Side-chain edits in a nanobody designed against a four helix bundle protein

The target was a four helix bundle protein from a Halobacteriovoraceae bacterium.

Target sequence: MSKKFRTLDLSIEQYQAIKKLKLKGEIRSQIERAALSVCLNLQEGNAKLTQKERRRFFNIAYASQCEVQLVLKLENIADLEELANSVGGHCYRLQHRTQGH

Starting nanobody, numbered sequentially along the chain: QVQLVESGGGLVQAGDSLRLSCAASGLTLSDGVSGWFRQAPGREREFVASIMGNGGSLYGTDSVKGRFAISRDNAKNTMYLQMNSLKPEDTAVYYCAAFVYRGGKGWQEYWGQGTQVTVSS

Predicted structure:
């Protein structure tokens, strides 16, 4: 396994791409906040010592990622769907207790 | 089989309150994000509010923020939208939705049938 946290790297790429979107108003604020939450909770979870604590933060990251994907779908941002699905799948796997690989 | 069942819609007068419920079966609402959307005639569906698996809440516009409150009862696997100080412009069909990853199936989205809210002046 890479010493870099691949899921975090992908989530940062997603966040940067979302910031470049031409969205407006409250929906822009909400998707940016959700995408940042993915990054921050992945970072926090990766720093925890116990699997129980790690999963707590990875659960938050996963929930935030689901919101990102919902907003991308509602706003018809198709070119980010593959990246978002990848982040989502990684977050889903991380929140399950047994898959530390 | 997943079901999302809305209830609590109806006809009310401006200034009234309503509480919408969305009971889920076949999935656990706290495993992802769930929320409320609405669609008025001739308009596109719009985001109203969402609640994350950890309980955090987001709201779609300033006009609903402070008047509407989303919540979830995990024991009942039911999501709520408390709507206060209702206005005629809140008239719409309200849909609950859930978005979760499921093992072996990936990203899944589920929608209820909708419940009508009509606010008369």
């Amino acid at each position: 396994m890479s010493k870099k946290f691949r899921t975090l790297d992908l989530s940062i790429e997603q966040y940067q791409a979302i910031k470049k979107l031409k969205l407006k108003g409250e929906i822009r604020s909400q998707i940016e906040r959700a995408a940042l939450s993915v990054c921050l909770n992945l970072q926090e979870g990766n720093a925890k010592l116990t699997q129980k604590e790690r999963r707590r933060f990875f659960n938050i990251a996963y929930a935030s990622q689901c919101e990102v994907q919902l907003v991308l779908k509602l706003e018809n941002i198709a070119d980010l769907e593959e990246l978002a699905n990848s982040v989502g799948g990684h977050c889903y796997r991380l929140q399950h207790r047994t898959q530390g690989h | 089989q997943v079901q999302l069942v809305e209830s609590g819609g109806g006809l009310v007068q401006a200034g009234d309150s309503l509480r919408l419920s969305c009971a889920a079966s076949g999935l656990t609402l706290s495993d992802g994000v769930s929320g409320w959307f609405r669609q008025a005639p001739g308009r596109e569906r719009e985001f109203v509010a969402s609640i994350m698996g950890n309980g955090g809440s987001l709201y779609g516009t300033d006009s609903v923020k402070g008047r509407f409150a989303i919540s979830r009862d995990n024991a009942k696997n039911t999501m709520y939208l408390q709507m206060n100080s209702l206005k005629p412009e809140d008239t719409a069909v309200y849909y609950c939705a859930a978005f979760v990853y499921r093992g072996g199936k990936g990203w899944q989205e589920y929608w209820g049938q909708g419940t009508q809210v009509t606010v008369s002046s």

All structures and binding outcomes described here were computed rather than measured.

With Asp31Asn + Ser50Phe, the predicted interaction was essentially undisturbed. In the binder's CDR1, Asn31 formed a backbone hydrogen bond to target Tyr62, which Asp31 had only grazed. In CDR2, Phe50 exchanged the serine's hydrogen bond to target Glu67 for contact with Leu70, while binder Lys65 gained a salt bridge to target Glu26. Gains and losses may have cancelled, and the starting design remained the incumbent.

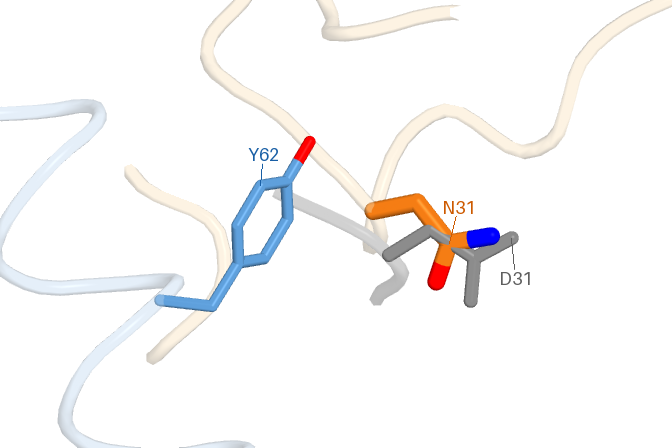
Asp31Asn beside target Tyr62, with the old side chain in gray, the new one in orange and target residues in blue. Dashes in these pictures mark polar contacts in a single prediction; the text goes by what most predictions agree on, which may be fewer bonds.

Leu58Met left the nanobody a stronger predicted binder. Leu58, in CDR2, had rested against target Glu67, whereas the methionine reached Gln30, Leu70 and Val71, and binder Val33 also met Leu70. A flexible, unbranched side chain probably suited this largely nonpolar patch better. The mutant became the incumbent.

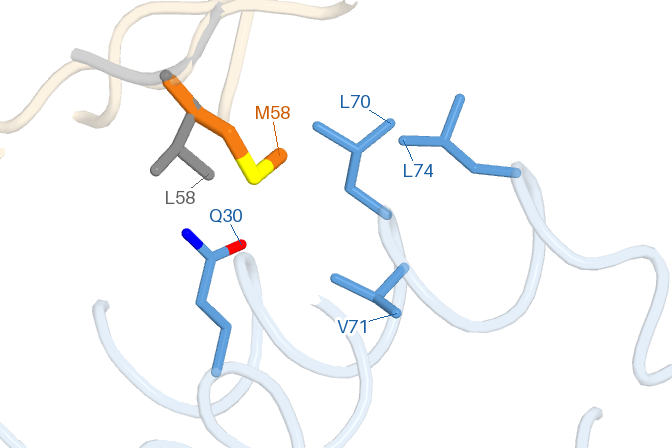
Leu58Met with target Gln30, Leu70, Val71 and Leu74, the old binder laid onto the new pose.

The Trp107Tyr mutant was classified as strongly affinity-reducing in the prediction. The CDR3 tryptophan had lain against target Cys66 and Gln69, and with tyrosine the binder could not be placed reliably. A smaller ring may have covered too little of this helix. The edit was dropped.

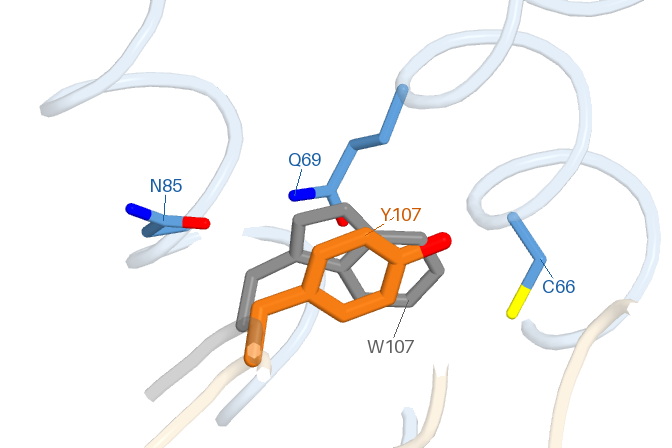
Trp107Tyr with target Cys66, Gln69 and Asn85.

Owing to Phe99Gly, the modelled interaction was severely undermined. Phe99, in CDR3, had covered target Leu70 and Lys73, and without it no dependable complex emerged. Glycine presumably left the leucine uncovered and loosened the loop, and the incumbent stood.

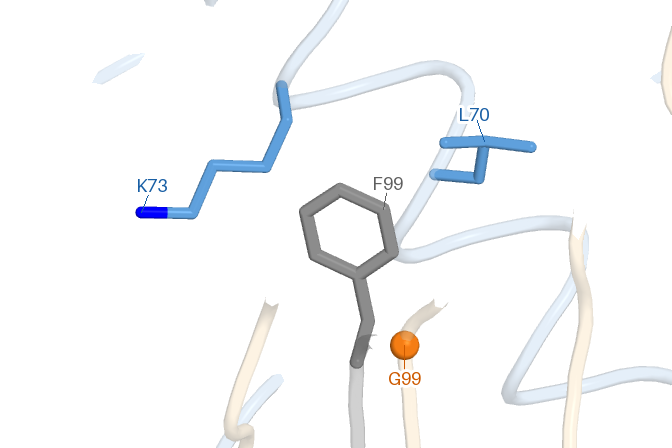
Phe99Gly with target Leu70 and Lys73.

Gly32Ala made the nanobody a far weaker predicted binder. This CDR1 glycine had only brushed target Tyr62 and Cys66, yet adding a methyl group left the binding mode uncertain. The position may have lacked room for a side chain, or required a backbone conformation that glycine adopts most easily. Glycine was retained.

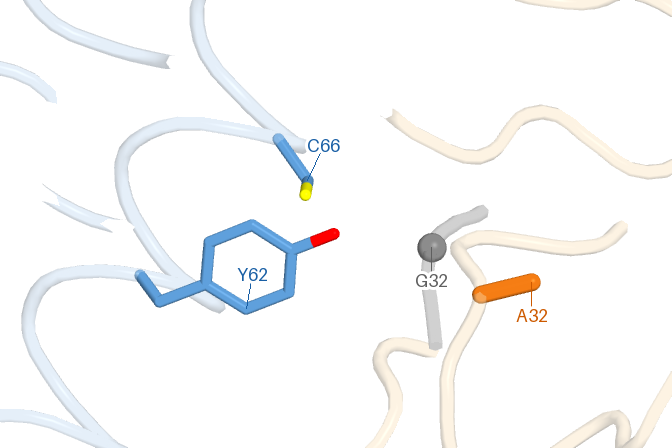
Gly32Ala with target Tyr62 and Cys66.

For Gly32Leu + Trp107Phe, the computed classification was strongly affinity-reducing. No credible arrangement replaced the binder glycine's close approach to target Tyr62 and Cys66, or the tryptophan's contact with Cys66 and Gln69. Both positions had already proved sensitive, so either edit could have been responsible, and neither was kept.

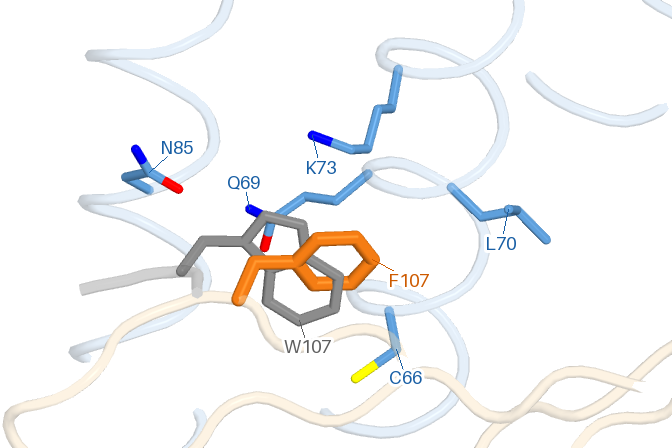
Trp107Phe with target Cys66, Gln69, Leu70, Lys73 and Asn85.

Through Met52Leu + Gly103Ser, the predicted interaction was reinforced. Leu52 in CDR2 lay against target Glu67 as the methionine had, and Ser103 in CDR3 lightly touched target Tyr92, where glycine had made no steady contact. These small differences did not clearly explain the gain, although both new residues are less flexible than the old. The pair entered the incumbent together.

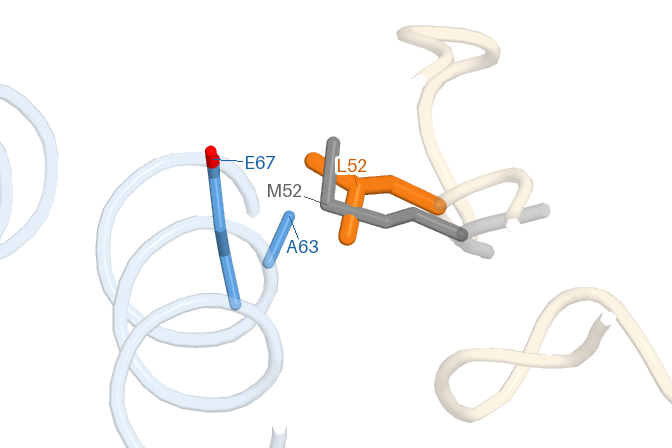
Met52Leu with target Ala63 and Glu67.

Glu109Gln left the nanobody a much weaker binder in the model. The CDR3 glutamate had rested against target Lys73 and formed a salt bridge with it, and the mutant had no well-defined position on the target. Because glutamine is similar in size but neutral, the lost charge was the likely cause. The edit was discarded.

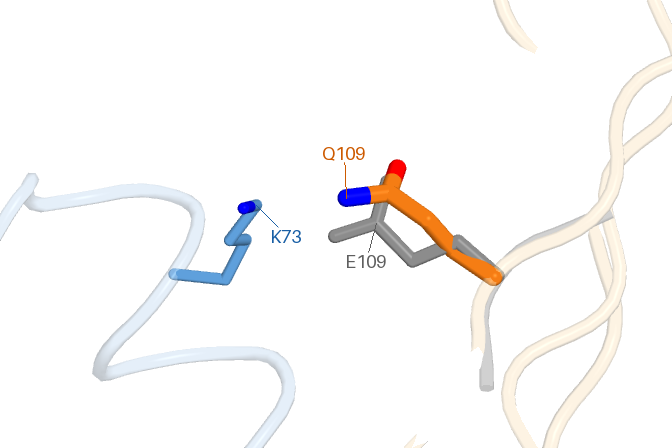
Glu109Gln with target Lys73.

The Gly32Tyr mutant was classed as sharply reducing predicted affinity. Where the binder's glycine had skimmed target Tyr62 and Cys66, the aromatic ring yielded no trustworthy complex. Together with the alanine result, this suggested that side chains large and small were unwelcome here. The incumbent was unchanged.

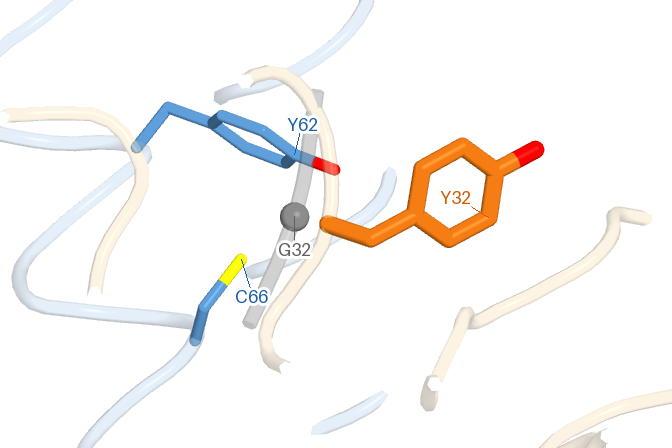
Gly32Tyr with target Tyr62 and Cys66, the variant laid onto the earlier design's pose.

As a result of Leu52Asn + Tyr101Met, the computed interaction was strengthened. Binder Asn52 kept the contact with target Glu67, added a hydrogen bond to it and reached Ala63. In CDR3, Met101 preserved the tyrosine's backbone hydrogen bond to target Tyr62 and its contacts with Tyr62, Gly88, Gly89 and Tyr92, but gave up the contacts and hydrogen bonds with Gln69 and Asn85, and the bond to the Gly89 backbone. Binder Met58 also gained contact with Glu67.

The tyrosine's side-chain hydrogen bonds therefore seemed dispensable, at least alongside Asn52, whose amide was a natural partner for a carboxylate. Neither edit could be credited alone, and both were carried forward.

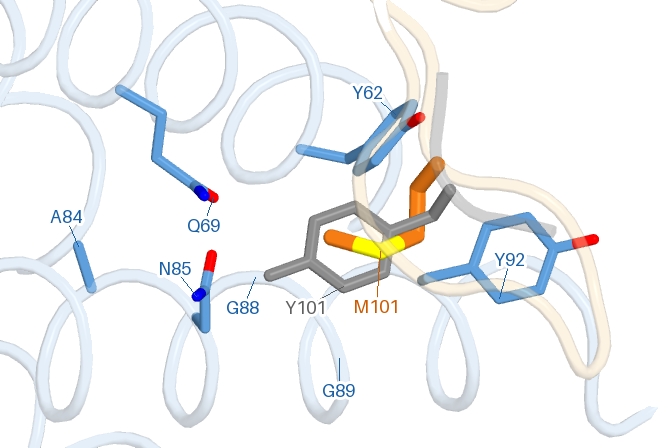
Tyr101Met with target Tyr62, Gln69, Ala84, Asn85, Gly88, Gly89 and Tyr92.

Asn52Ile produced a far weaker predicted binder. The isoleucine still lay against target Ala63 and Glu67 but could not hydrogen-bond to the glutamate, which suggested that this bond mattered in the incumbent. Methionine and leucine had served without it in earlier designs, however, so branching close to the backbone may also have hurt. Asn52 stayed.

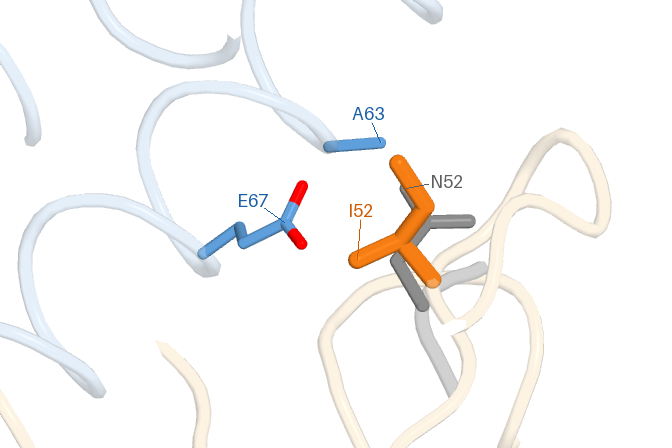
Asn52Ile with target Ala63 and Glu67.

The model placed Trp107Ile in the strongly affinity-reducing class. With the binder's indole gone from target Cys66 and Gln69, no convincing complex formed. Isoleucine served no better than tyrosine, implying a need for a broad, flat surface beyond simple hydrophobicity. The tryptophan was retained.

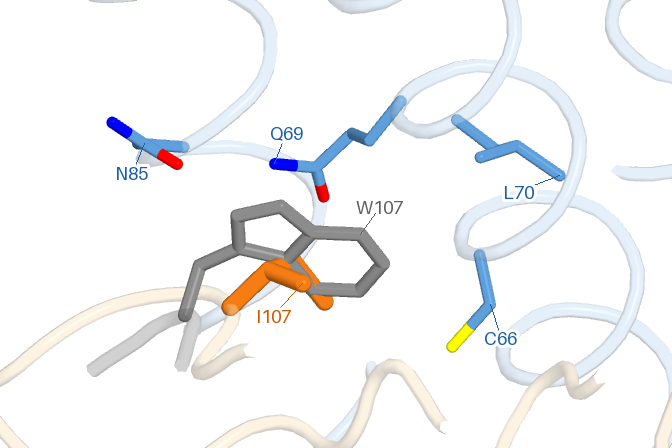
Trp107Ile with target Cys66, Gln69, Leu70 and Asn85.

With Asn52Trp + Met58Tyr, the predicted interaction was badly undermined. In the incumbent, these CDR2 residues had shared target Glu67, with Asn52 also meeting Ala63 and Met58 meeting Gln30 and Val71. The mutant could not be positioned with any certainty. The bulky rings may have crowded this surface, but their effects were not separable, and both were rejected.

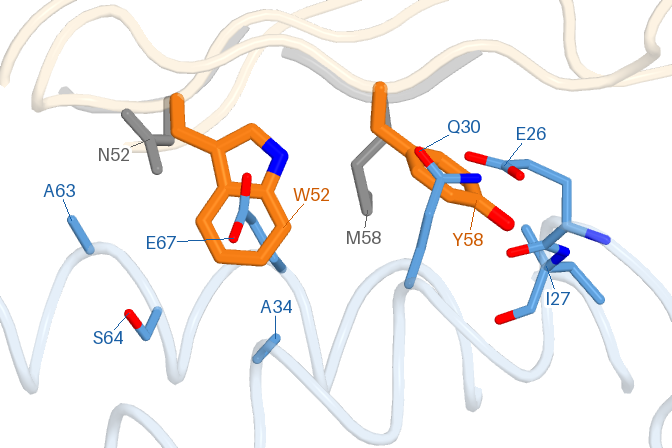
Asn52Trp + Met58Tyr with target Glu26, Ile27, Gln30, Ala34, Ala63, Ser64 and Glu67, the variant laid onto the earlier design's pose.

Ser50Arg + Glu109Gln left the nanobody a far weaker binder by prediction. Binder Ser50 had by then only grazed target Leu70, Glu109 had paired with Lys73, and the mutant found no reliable binding mode. Glu109Gln alone had already been as damaging, so little could be learned about the arginine. Neither edit was adopted.

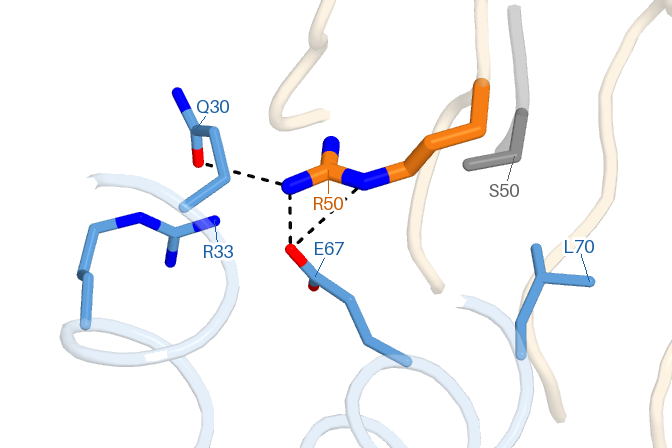
Ser50Arg with target Gln30, Arg33, Glu67 and Leu70.

The Val100Leu mutant was classified computationally as affinity-enhancing. Both valine and leucine at this CDR3 position made only glancing contact with target Tyr62, so the contacts did not explain the gain. Leucine may have better supported the loop between binder Phe99 and Met101. This mutant became the incumbent.

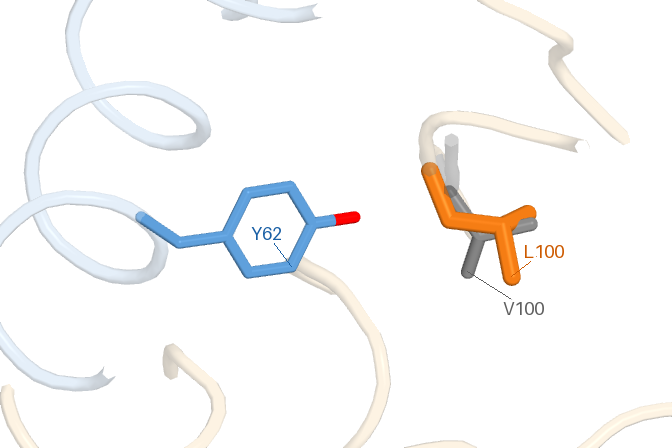
Val100Leu with target Tyr62.

Under Ser57Met + Glu109Asp, the modelled interaction was about the same. Met57 in CDR2 stayed peripheral, brushing target Arg33 as well as the Gln30 and Glu67 that serine had skimmed. Binder Asp109 lay against target Lys73 and maintained the salt bridge. The contrast with glutamine suggested that charge mattered more than length at this position. Lacking an advantage, the pair was not carried forward.

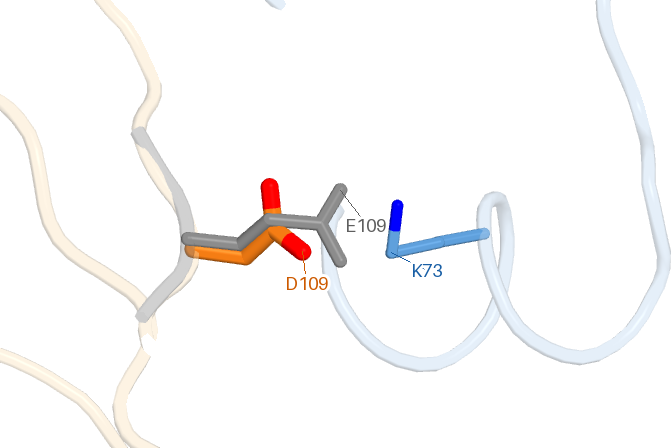
Glu109Asp with target Lys73.

Val33Met + Ser103Ile made the nanobody a much weaker predicted binder. Met33 in CDR1 kept the valine's contacts with target Cys66 and Leu70 and extended to Glu67, while binder Ile103 settled against Tyr92. Added contact thus brought no benefit. The longer methionine may have crowded the centre of the interface, although the edits were not tested separately. The incumbent stood.

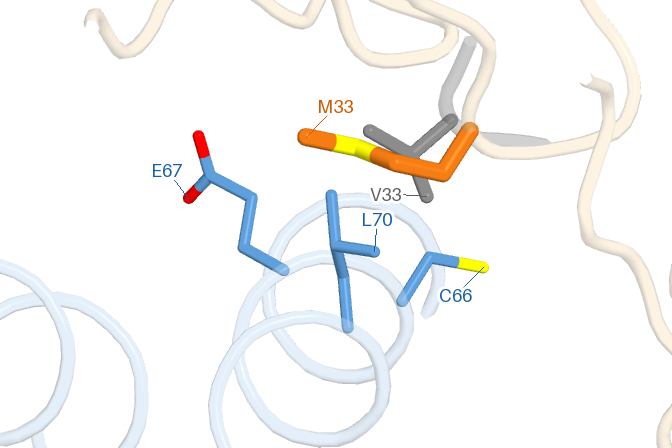
Val33Met with target Cys66, Glu67 and Leu70.

For Ser103Val, the predicted classification was affinity-neutral. The binder's valine sat against target Tyr92, which serine had only brushed, without evident reward. Tolerance of a branched, nonpolar residue here pointed towards Val33Met as the cause of the preceding loss, without proving it. Ser103 was kept.

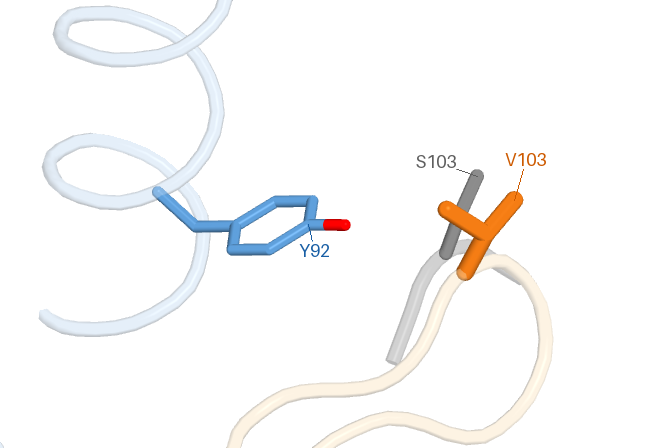
Ser103Val with target Tyr92.

Owing to Gly53Asp, the predicted interaction was greatly weakened. The CDR2 aspartate pressed against target Ala63, which glycine had scarcely reached, while binder Asn52 lost its contact with Ala63 and Met58 lost its contact with Glu67. The new side chain probably displaced the loop, and its charge may have been unfavorable near the glutamate. The edit was not kept.

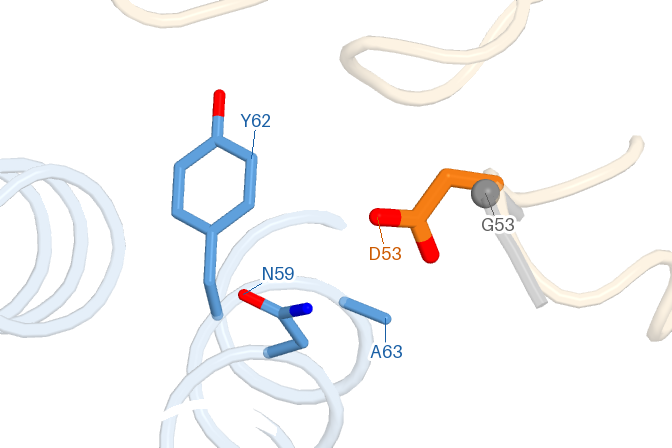
Gly53Asp with target Asn59, Tyr62 and Ala63.

The best design overall was the incumbent established by Val100Leu, which differed from the start by Met52Asn + Leu58Met + Val100Leu + Tyr101Met + Gly103Ser. Its predicted binding was far better than that of the starting nanobody, and its interface was modelled with confidence.

Final sequence: QVQLVESGGGLVQAGDSLRLSCAASGLTLSDGVSGWFRQAPGREREFVASINGNGGSMYGTDSVKGRFAISRDNAKNTMYLQMNSLKPEDTAVYYCAAFLMRSGKGWQEYWGQGTQVTVSS

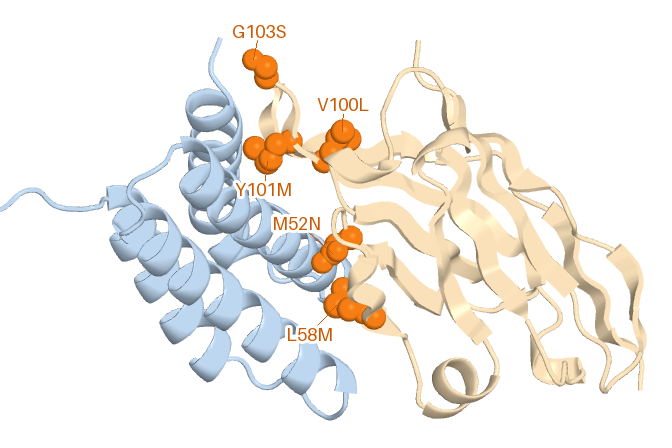
The whole final complex, with the target in pale blue, the binder in pale orange and side chains that differ from the start as orange spheres.

Taken together, the predictions favored a binder that covered the target's helical face from Tyr62 to Leu74, with CDR3 carrying much of the interface. They called for an aromatic residue such as Phe99 over target Leu70, tryptophan at binder position 107 against Cys66 and Gln69, and an acidic residue at 109 opposite Lys73. Binder Met101 sufficed against target Tyr62, Gly88 and Tyr92, and leucine was preferred to valine at the neighboring position 100. In CDR2, the favored residues were a small hydrogen-bond donor, Asn52, beside target Glu67 and a flexible Met58 spanning Gln30, Glu67 and Val71. Binder Val33 lay on Cys66 and Leu70, while the framework residues Phe37 and Phe47, which were never varied, covered Leu74.

The predictions disfavored replacing binder Gly32, placing aspartate at 53, shrinking Phe99 or Trp107, neutralizing Glu109 and putting isoleucine at 52. Extra bulk at binder positions 33, 52 and 58 was also suspect, though it was seen only in combined edits. Added peripheral contact from positions 57 and 103 brought no clear predicted gain over serine, so the favored design kept small residues at the edges and wherever its loops approached the helix closely.